The target was an FMN-binding protein from Prolixibacteraceae, with the sequence: MKNYAFILLFVAGLLLDYSVSNAQNPGKIQKLLARELELDKSEFELQACDLNTELAEKINAAYKLYVKGEHSGLVILANGMGRYDEFTFLVLTNPDKSTRLVRVVNYVSEYGGEIGSKKWLGQFVGYKGEALKYGDDIQAISGATYSASSITHRMTEIMELIQRTDF

The starting design was an 86-residue minibinder: EKVLDFKDGNYDVSIRFTESGNLYIFLQEDDDDDDEILSDDEVLDIIKKYLKENDIDTEGKRFQVYYDDYILGVKKGKDGEEIDVI

A model of the two together, with the target as the first chain:
């Protein structure tokens, strides 16, 4: 007899091993950004933003990114929802708050991991908060509908909010 | 459910087989601040090495591939030892 509790515990155990306190640890974000921006960790810094009530209801965390002392954008952490499991995603913006990159973290579901593809996530680059229609503005992914439509909706919601938020 | 774990001096690779015949593949670096940051191609090369060394038949299998805490995407195995870009 095999059950999904064993599979879920194994995947969760691996993710917990790397996220001792949480997946949104600034050090883990810095490692990701160093990789994605091809910078040394000493070349940039993250300054945590206080979240007002509306922001705190919609996102997990926000940071100002400074590269060699110059404001270089915002880092936003938020959750999306697959069919059964939440996942976390990171949005880096340009200084004008347009989308610069999107990455998916802590994705535990066996299905829908196609939303982690840099090619698919690249469709959000340049996005500022206009309404997006999944399957029209954003290419649908067969077999990943819940996760892909969720992150598309969340991107619309979050990017609209940050345009009208003074950080 | 079969799980393979490999420890290298710089990183750990974990391969988990699901009942549906799919794979989770995790590549995780040590928490040492001096660790080398791997490109996507380097991650794929490391994964291919461990799959080959352990005679894992990947043809037709679906992979969810992780580097540290983030998912890089999903791939399917092709004939031979080739894995398409994530």
């Amino acid at each position: 007899m095999k059950n999904y509790a064993f599979i879920l515990l194994f995947v969760a155990g691996l993710l917990l091993d790397y996220s001792v306190s949480n997946a949104q640890n600034p050090g883990k974000i810095q490692k990701l950004l160093a990789r994605e921006l091809e910078l040394d960790k000493s070349e940039f810094e993250l300054q945590a933003c206080d979240l007002n009530t509306e922001l705190a209801e919609k996102i997990n965390a926000a940071y100002k990114l400074y590269v060699k002392g110059e404001h270089s954008g915002l880092v936003i952490l938020a959750n999306g929802m697959g069919r059964y499991d939440e996942f976390t995603f990171l949005v880096l913006t340009n200084p004008d708050k347009s989308t610069r990159l999107v990455r998916v973290v802590n994705y535990v579901s066996e299905y829908g991991g196609e939303i982690g593809s840099k090619k698919w996530l690249g469709q959000f680059v340049g996005y500022k908060g206009e309404a997006l229609k999944y399957g029209d503005d954003i290419q649908a992914i067969s077999g990943a509908t819940y996760s892909a439509s969720s992150i598309t909706h969340r991107m619309t919601e979050i990017m609209e909010l940050i345009q009208r938020t003074d950080f | 459910e079969k799980v393979l774990d490999f420890k290298d001096g710089n990183y750990d690779v974990s391969i988990r087989f699901t009942e549906s015949g799919n794979l989770y593949i995790f590549l995780q670096e040590d928490d040492d601040d001096d660790d080398e940051i791997l490109s996507d191609d380097e991650v794929l090369d490391i994964i291919k090495k461990y799959l080959k060394e352990n005679d894992i038949d990947t043809e037709g299998k679906r992979f969810q591939v992780y580097y540290d805490d983030y998912i890089l995407g999903v791939k399917k195995g092709k004939d031979g030892e080739e894995i398409d870009v994530i």

The site had two parts. A target helix presented the basic side chains K28, K31 and R35, while a strand at R103 to V105 led through a loop bearing Y107 and E110 into a helical stretch containing G113 and G116. Below, all mutations are in the binder, and all residues numbered above 100 belong to the target. Every structure and effect on binding described here came from computational prediction, not from experiment. Each round modified the best design so far, called the reference.

In round 1, Y70->L was predicted to strengthen binding and became the reference. In this binder loop, tyrosine had rested against target L32 and V105. Leucine lay against R103 instead, and neighbouring binder D69 reached V105, suggesting that the smaller side chain let the loop settle against the target strand.

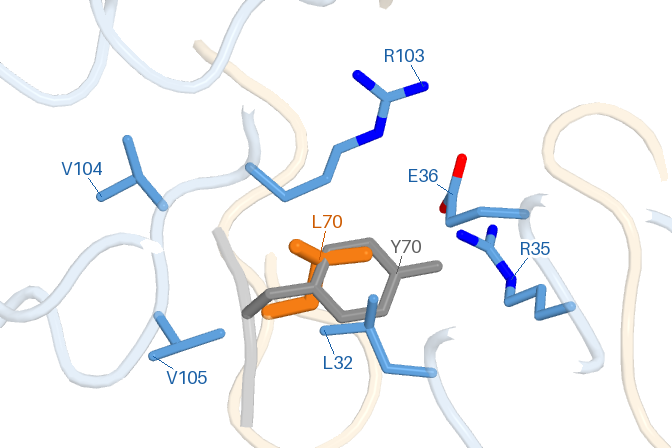
Y70->L near target L32, R103 and V105, with the old side chain gray, the new one orange and target residues blue. Dashes in these pictures mark polar contacts in a single prediction; the description keeps to bonds found in a majority of the models.

Round 2 tried I71->V, which was predicted to weaken binding greatly. Valine kept this loop position's backbone hydrogen bond to V104 and its contact with Y107, but no longer packed against V104 or G113. Binder Q64 also lost G113. One carbon shorter, valine probably left the space underfilled.

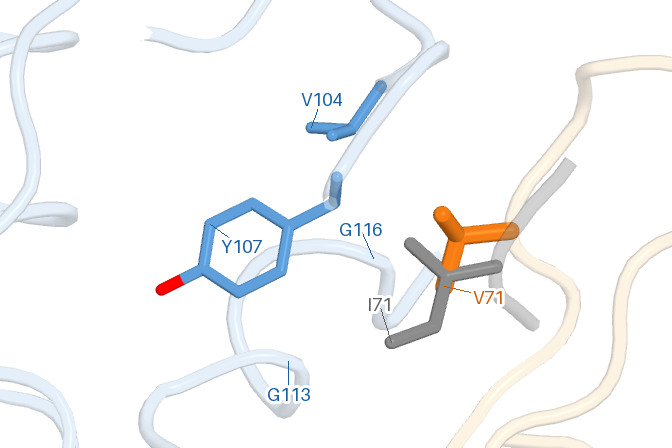
I71->V among target V104, Y107, G113 and G116.

Round 3 paired T18->Y with L72->Q, and predicted binding weakened sharply. Strand residue T18 had only grazed E110, and loop residue L72 had brushed target R35, G116 and S117. The variant could not be placed reliably, and those faint contacts did not explain why.

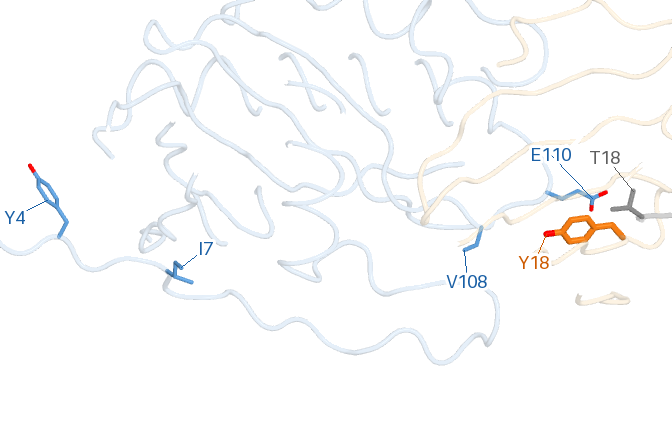
T18->Y with target Y4, I7, V108 and E110.

In round 4, E29->Q and L70->K were predicted to weaken binding severely, leaving no dependable pose. Glutamine removed the charge that had paired with target K31, while lysine put a positive charge where leucine had met R103. Either could have been unfavourable on this basic surface.

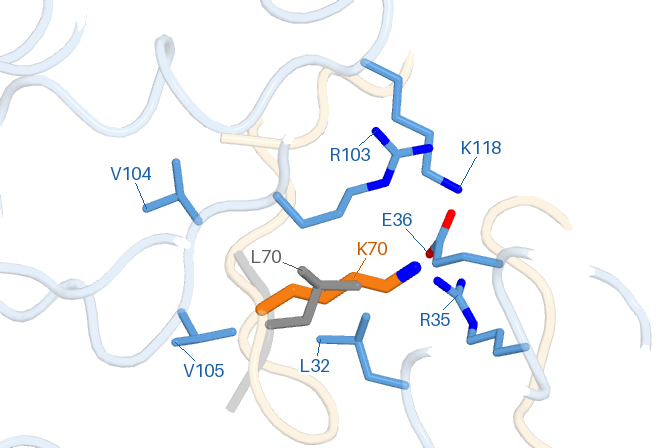
L70->K laid onto the earlier design's pose, near target L32, R35 and R103.

Round 5 combined I71->T and V74->P, giving much weaker predicted binding and an uncertain placement. Threonine offered less hydrocarbon to V104, Y107 and G113, and proline may have distorted the loop where valine had touched G113 and E114. Their effects could not be separated.

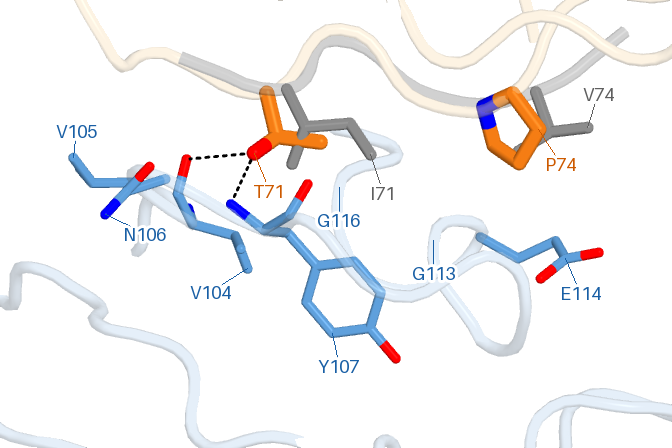
I71->T and V74->P with target V104, Y107, G113 and E114.

Round 6 introduced E29->D and I71->L, which were predicted to strengthen binding and were both carried forward. Aspartate preserved the salt bridge from the binder's third strand to target K31. Leucine kept every contact of isoleucine and added G116. Branching farther from the backbone may have suited the surface beside the glycines, although neither mutation was tested alone.

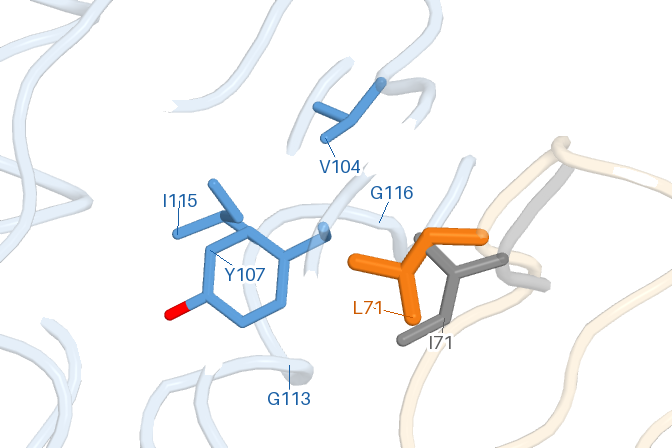
I71->L among target V104, Y107, G113 and G116.

In round 7, D5->S, Y67->L, L70->E and L71->I left predicted binding about the same, so the reference stood. The pose shifted, and E70 formed salt bridges with target R35 and R103 but approached the like charge of target E36. Position 71 lost G116, L67 still leaned on target R35, and position 5 lost only marginal contacts. Gains and losses may have cancelled.

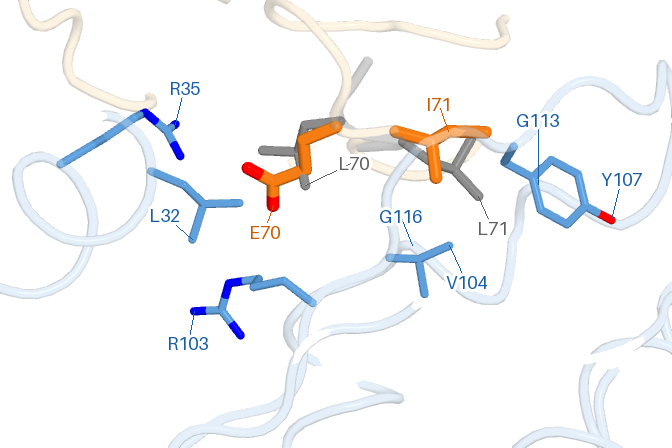
L70->E and L71->I with target R35, R103, V104 and G116.

Round 8 tested Q64->L in the binder's fourth strand, and binding was predicted to weaken. Glutamine had hydrogen-bonded to the backbone of S109 and G113 while packing against Y107 and G113. Leucine touched only E110, and its hydrocarbon side chain could not replace those bonds, a likely cost.

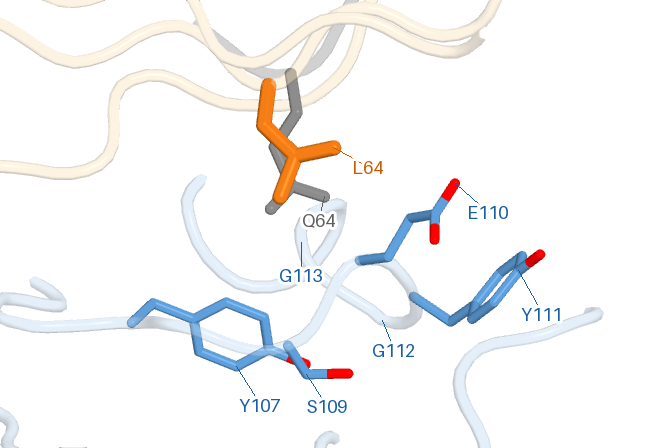
Q64->L beside target Y107, S109, E110 and G113.

R62->N and L71->E, in round 9, were predicted to weaken binding greatly. No trustworthy pose emerged. The first removed the arginine that had paired with E114, and the second placed a carboxylate where leucine had nestled against V104 and Y107. Burying that charge would probably have been costly.

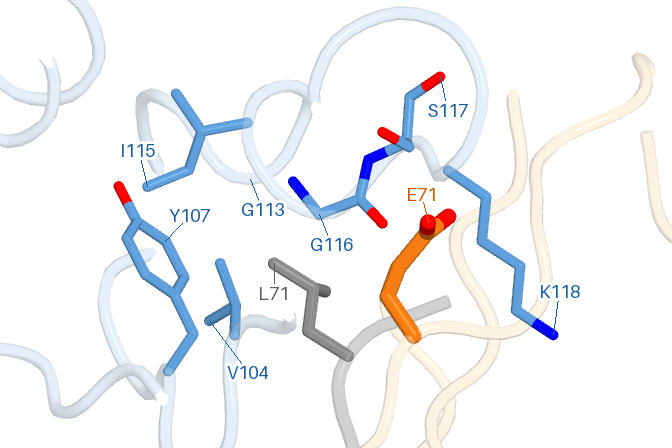
L71->E among target V104, Y107, G113 and G116.

Round 10 brought Y24->M, D32->P, D34->S and R62->H. Together they were predicted to strengthen binding, and all entered the reference. Strand residue M24 gave up tyrosine's hydrogen bonds to the V108 and E110 backbone but stayed against E110, while binder S20 and N22 gained hydrogen bonds to Y111 and E110, respectively. The S34 backbone bonded to target K41, and P32 made no lasting contact. The new bonds may have outweighed the losses, which included position 62's salt bridge to E114 and the packing of binder V74, but no single mutation could be credited.

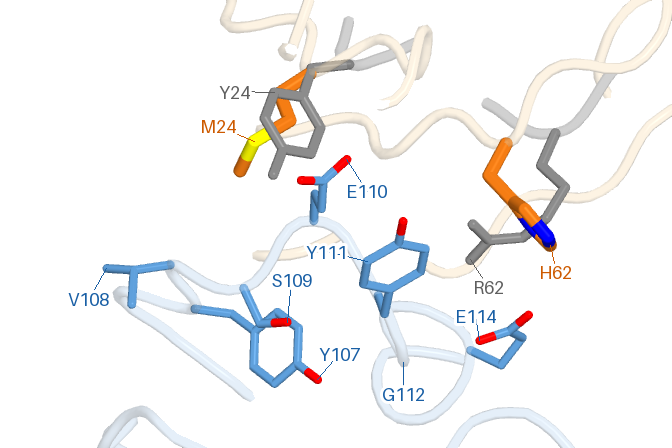
Y24->M and R62->H with target V108, E110, Y111 and E114.

In round 11, E36->D, D68->N, L71->Y and L72->E made predicted binding far weaker. N68 lost the salt bridges to target K28 and K31. The pose shifted, and the backbone bond from position 71 moved from V104 to V105, perhaps to accommodate the ring. New salt bridges, including one from E72 to target R35, did not compensate, and binder D36 made no steady contact.

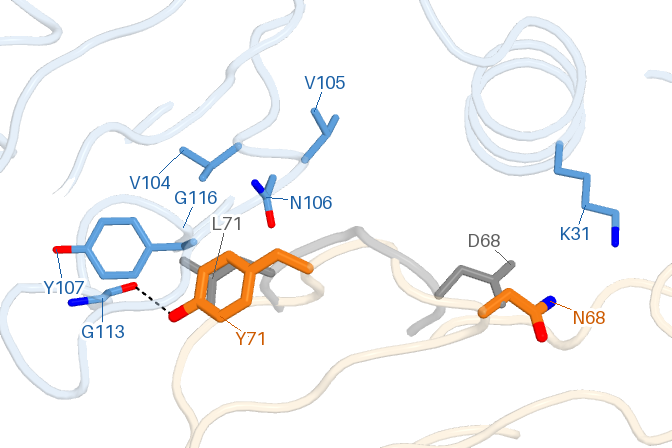
L71->Y and D68->N with target K31, V104, V105 and Y107.

Round 12 combined E59->S with Q64->L and was predicted to weaken binding sharply. Loop position 59 had no stable contact before or after. L64 lay against Y107 and E110 but lost G113 and glutamine's hydrogen bonds, while binder G73 and I86 lost their backbone bonds to G116 and K118.

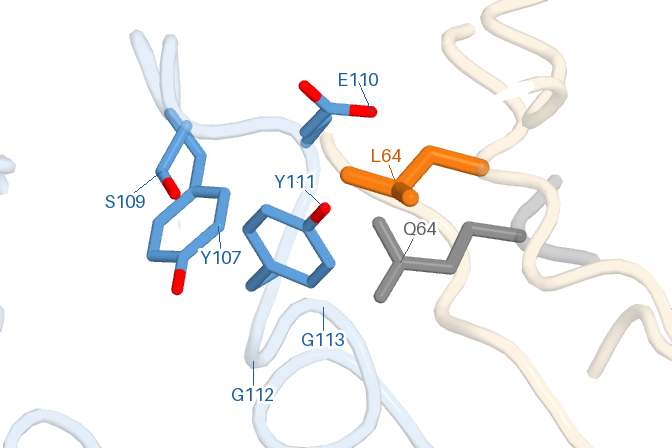
Q64->L near target Y107, S109, E110 and G113.

With S39->D and Q64->L in round 13, predicted binding was essentially unchanged, and the reference was kept. Loop position 39 only skimmed target R35 in either form. Leucine again lacked the hydrogen bonds but here retained contact with G113, and binder H62 gained Y111. That packing may have compensated, though the contacts did not show how D39 could have contributed.

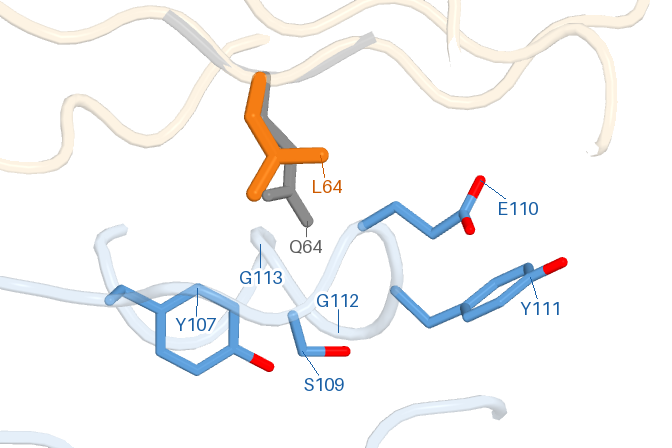
Q64->L with target Y107, E110, Y111 and G113.

Round 14 applied Q64->L alone to the current reference, and it was predicted to weaken binding greatly. Position 64 lost its bonds to S109 and G113 along with its packing against G113, and binder G73 let go of G116. Thus E59->S was not needed for a loss as large as that in round 12.

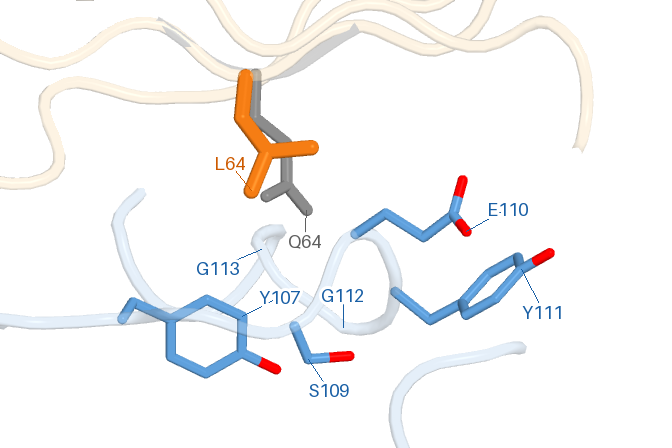
Q64->L alongside target Y107 and S109 to G113.

Round 15 made Y11->E, E36->V, G73->P and I86->M, with much weaker binding predicted. Proline, which has a constrained backbone and no amide hydrogen, touched G116 without glycine's backbone bond. M86 exchanged backbone bonds to S117 and K118 for contact with E114. Binder positions 11 and 36 had scarcely reached target K31, so the lost bonds seemed the likelier cause.

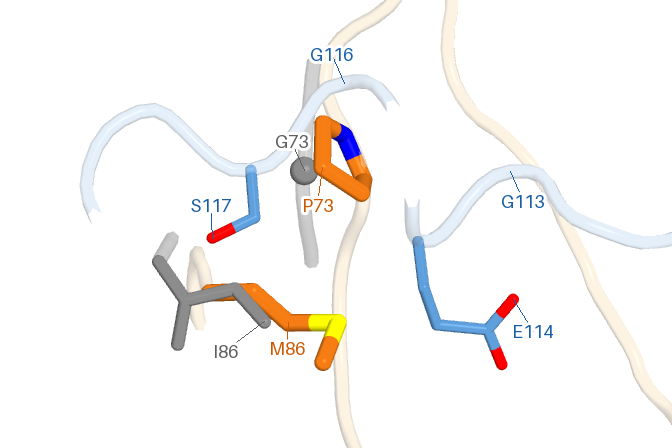
I86->M and G73->P with target G113, E114, G116 and S117.

In round 16, L38->D, H62->R, D69->K and L71->V were predicted to weaken binding severely, and the binder's placement became uncertain. L38, D69 and L71 had made backbone bonds to target R35, N106 and V104, whereas H62 had hardly met E114. Valine had already been unfavourable alone, and lysine added positive charge near a basic surface, so several causes were plausible.

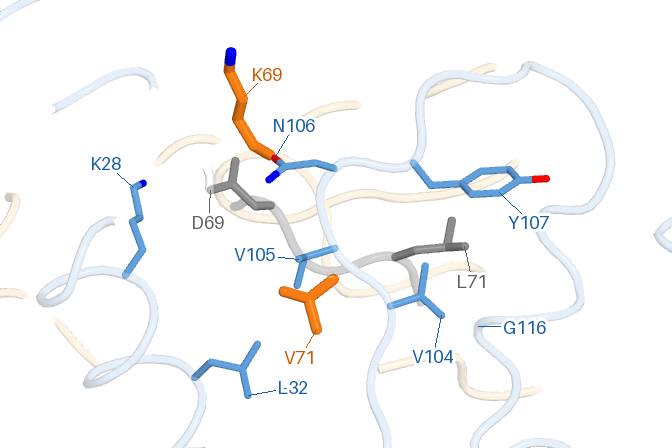
D69->K and L71->V laid onto the earlier design's pose, near target K28, V104, N106 and Y107.

Round 17 tried N22->L, D35->W, L71->N and G73->T, which together were predicted to weaken binding. L22 traded a hydrogen bond to E110 for packing. N71 added bonds to the N106 and Y107 backbone but lost G113 and G116, and T73 bonded to G113 and S117 in place of G116. Even with W35 lying against target Q30, K31 and K41, the new contacts apparently did not repay the old.

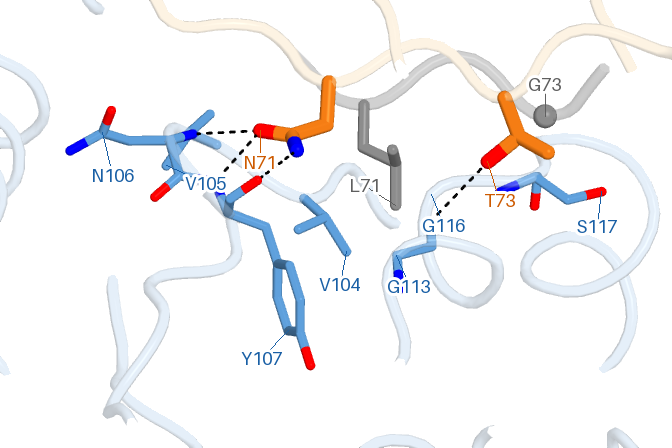
L71->N and G73->T with target N106, Y107, G113, G116 and S117.

In round 18, Y67->I made no appreciable difference to predicted binding and was not retained. This strand position lost target K31 but kept target R35, as leucine had in round 7, suggesting that an aromatic ring was dispensable there.

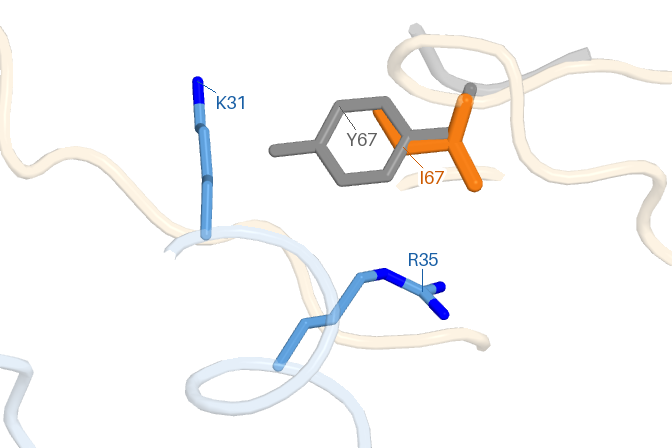
Y67->I beside target K31 and R35.

The best design was the reference from round 10, predicted to bind far more strongly than the start, with a confidently modelled interface. It carried Y24->M, E29->D, D32->P, D34->S, R62->H, Y70->L and I71->L: EKVLDFKDGNYDVSIRFTESGNLMIFLQDDDPDSDEILSDDEVLDIIKKYLKENDIDTEGKHFQVYYDDLLLGVKKGKDGEEIDVI

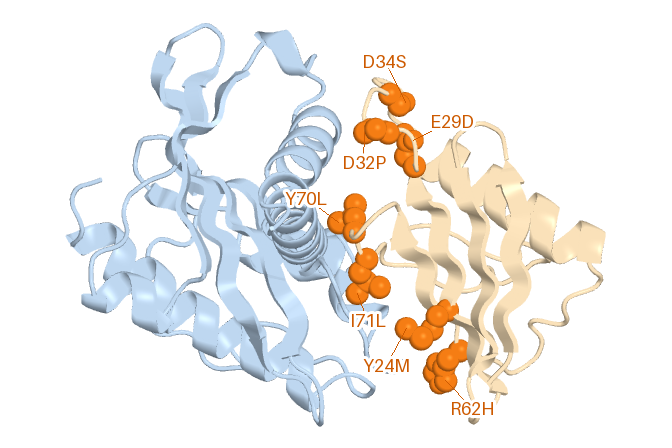
The final complex, with the target pale blue, the binder pale orange and side chains that differ from the start as orange spheres.

Against this target, the predictions favoured a binder that paired its backbone with the target's, through positions 69, 71, 73 and 86 to N106, V104, G116 and K118. At 71 they favoured leucine, which spanned V104, Y107, G113 and G116, with isoleucine a workable alternative. Valine appeared too small, and every combination with a polar, charged or aromatic residue there fared worse. Leucine was preferred to tyrosine at 70, and glycine was the safest choice at 73. Glutamine at 64 bonded to the target backbone, and leucine matched it in only one combination.

Around this core, the favoured design met Y111 and E110 with small polar residues at 18, 20 and 22, and Y107 with tyrosine at 66. It laid a sizeable hydrophobic side chain at 67 against target R35, and answered target K28, K31, R35 and K118 with acids at 29, 40 and 68. The predictions argued against neutralising 29 or 68, adding lysine at 69 or 70, or placing proline at 73 or 74, although each of these was tested only alongside other mutations.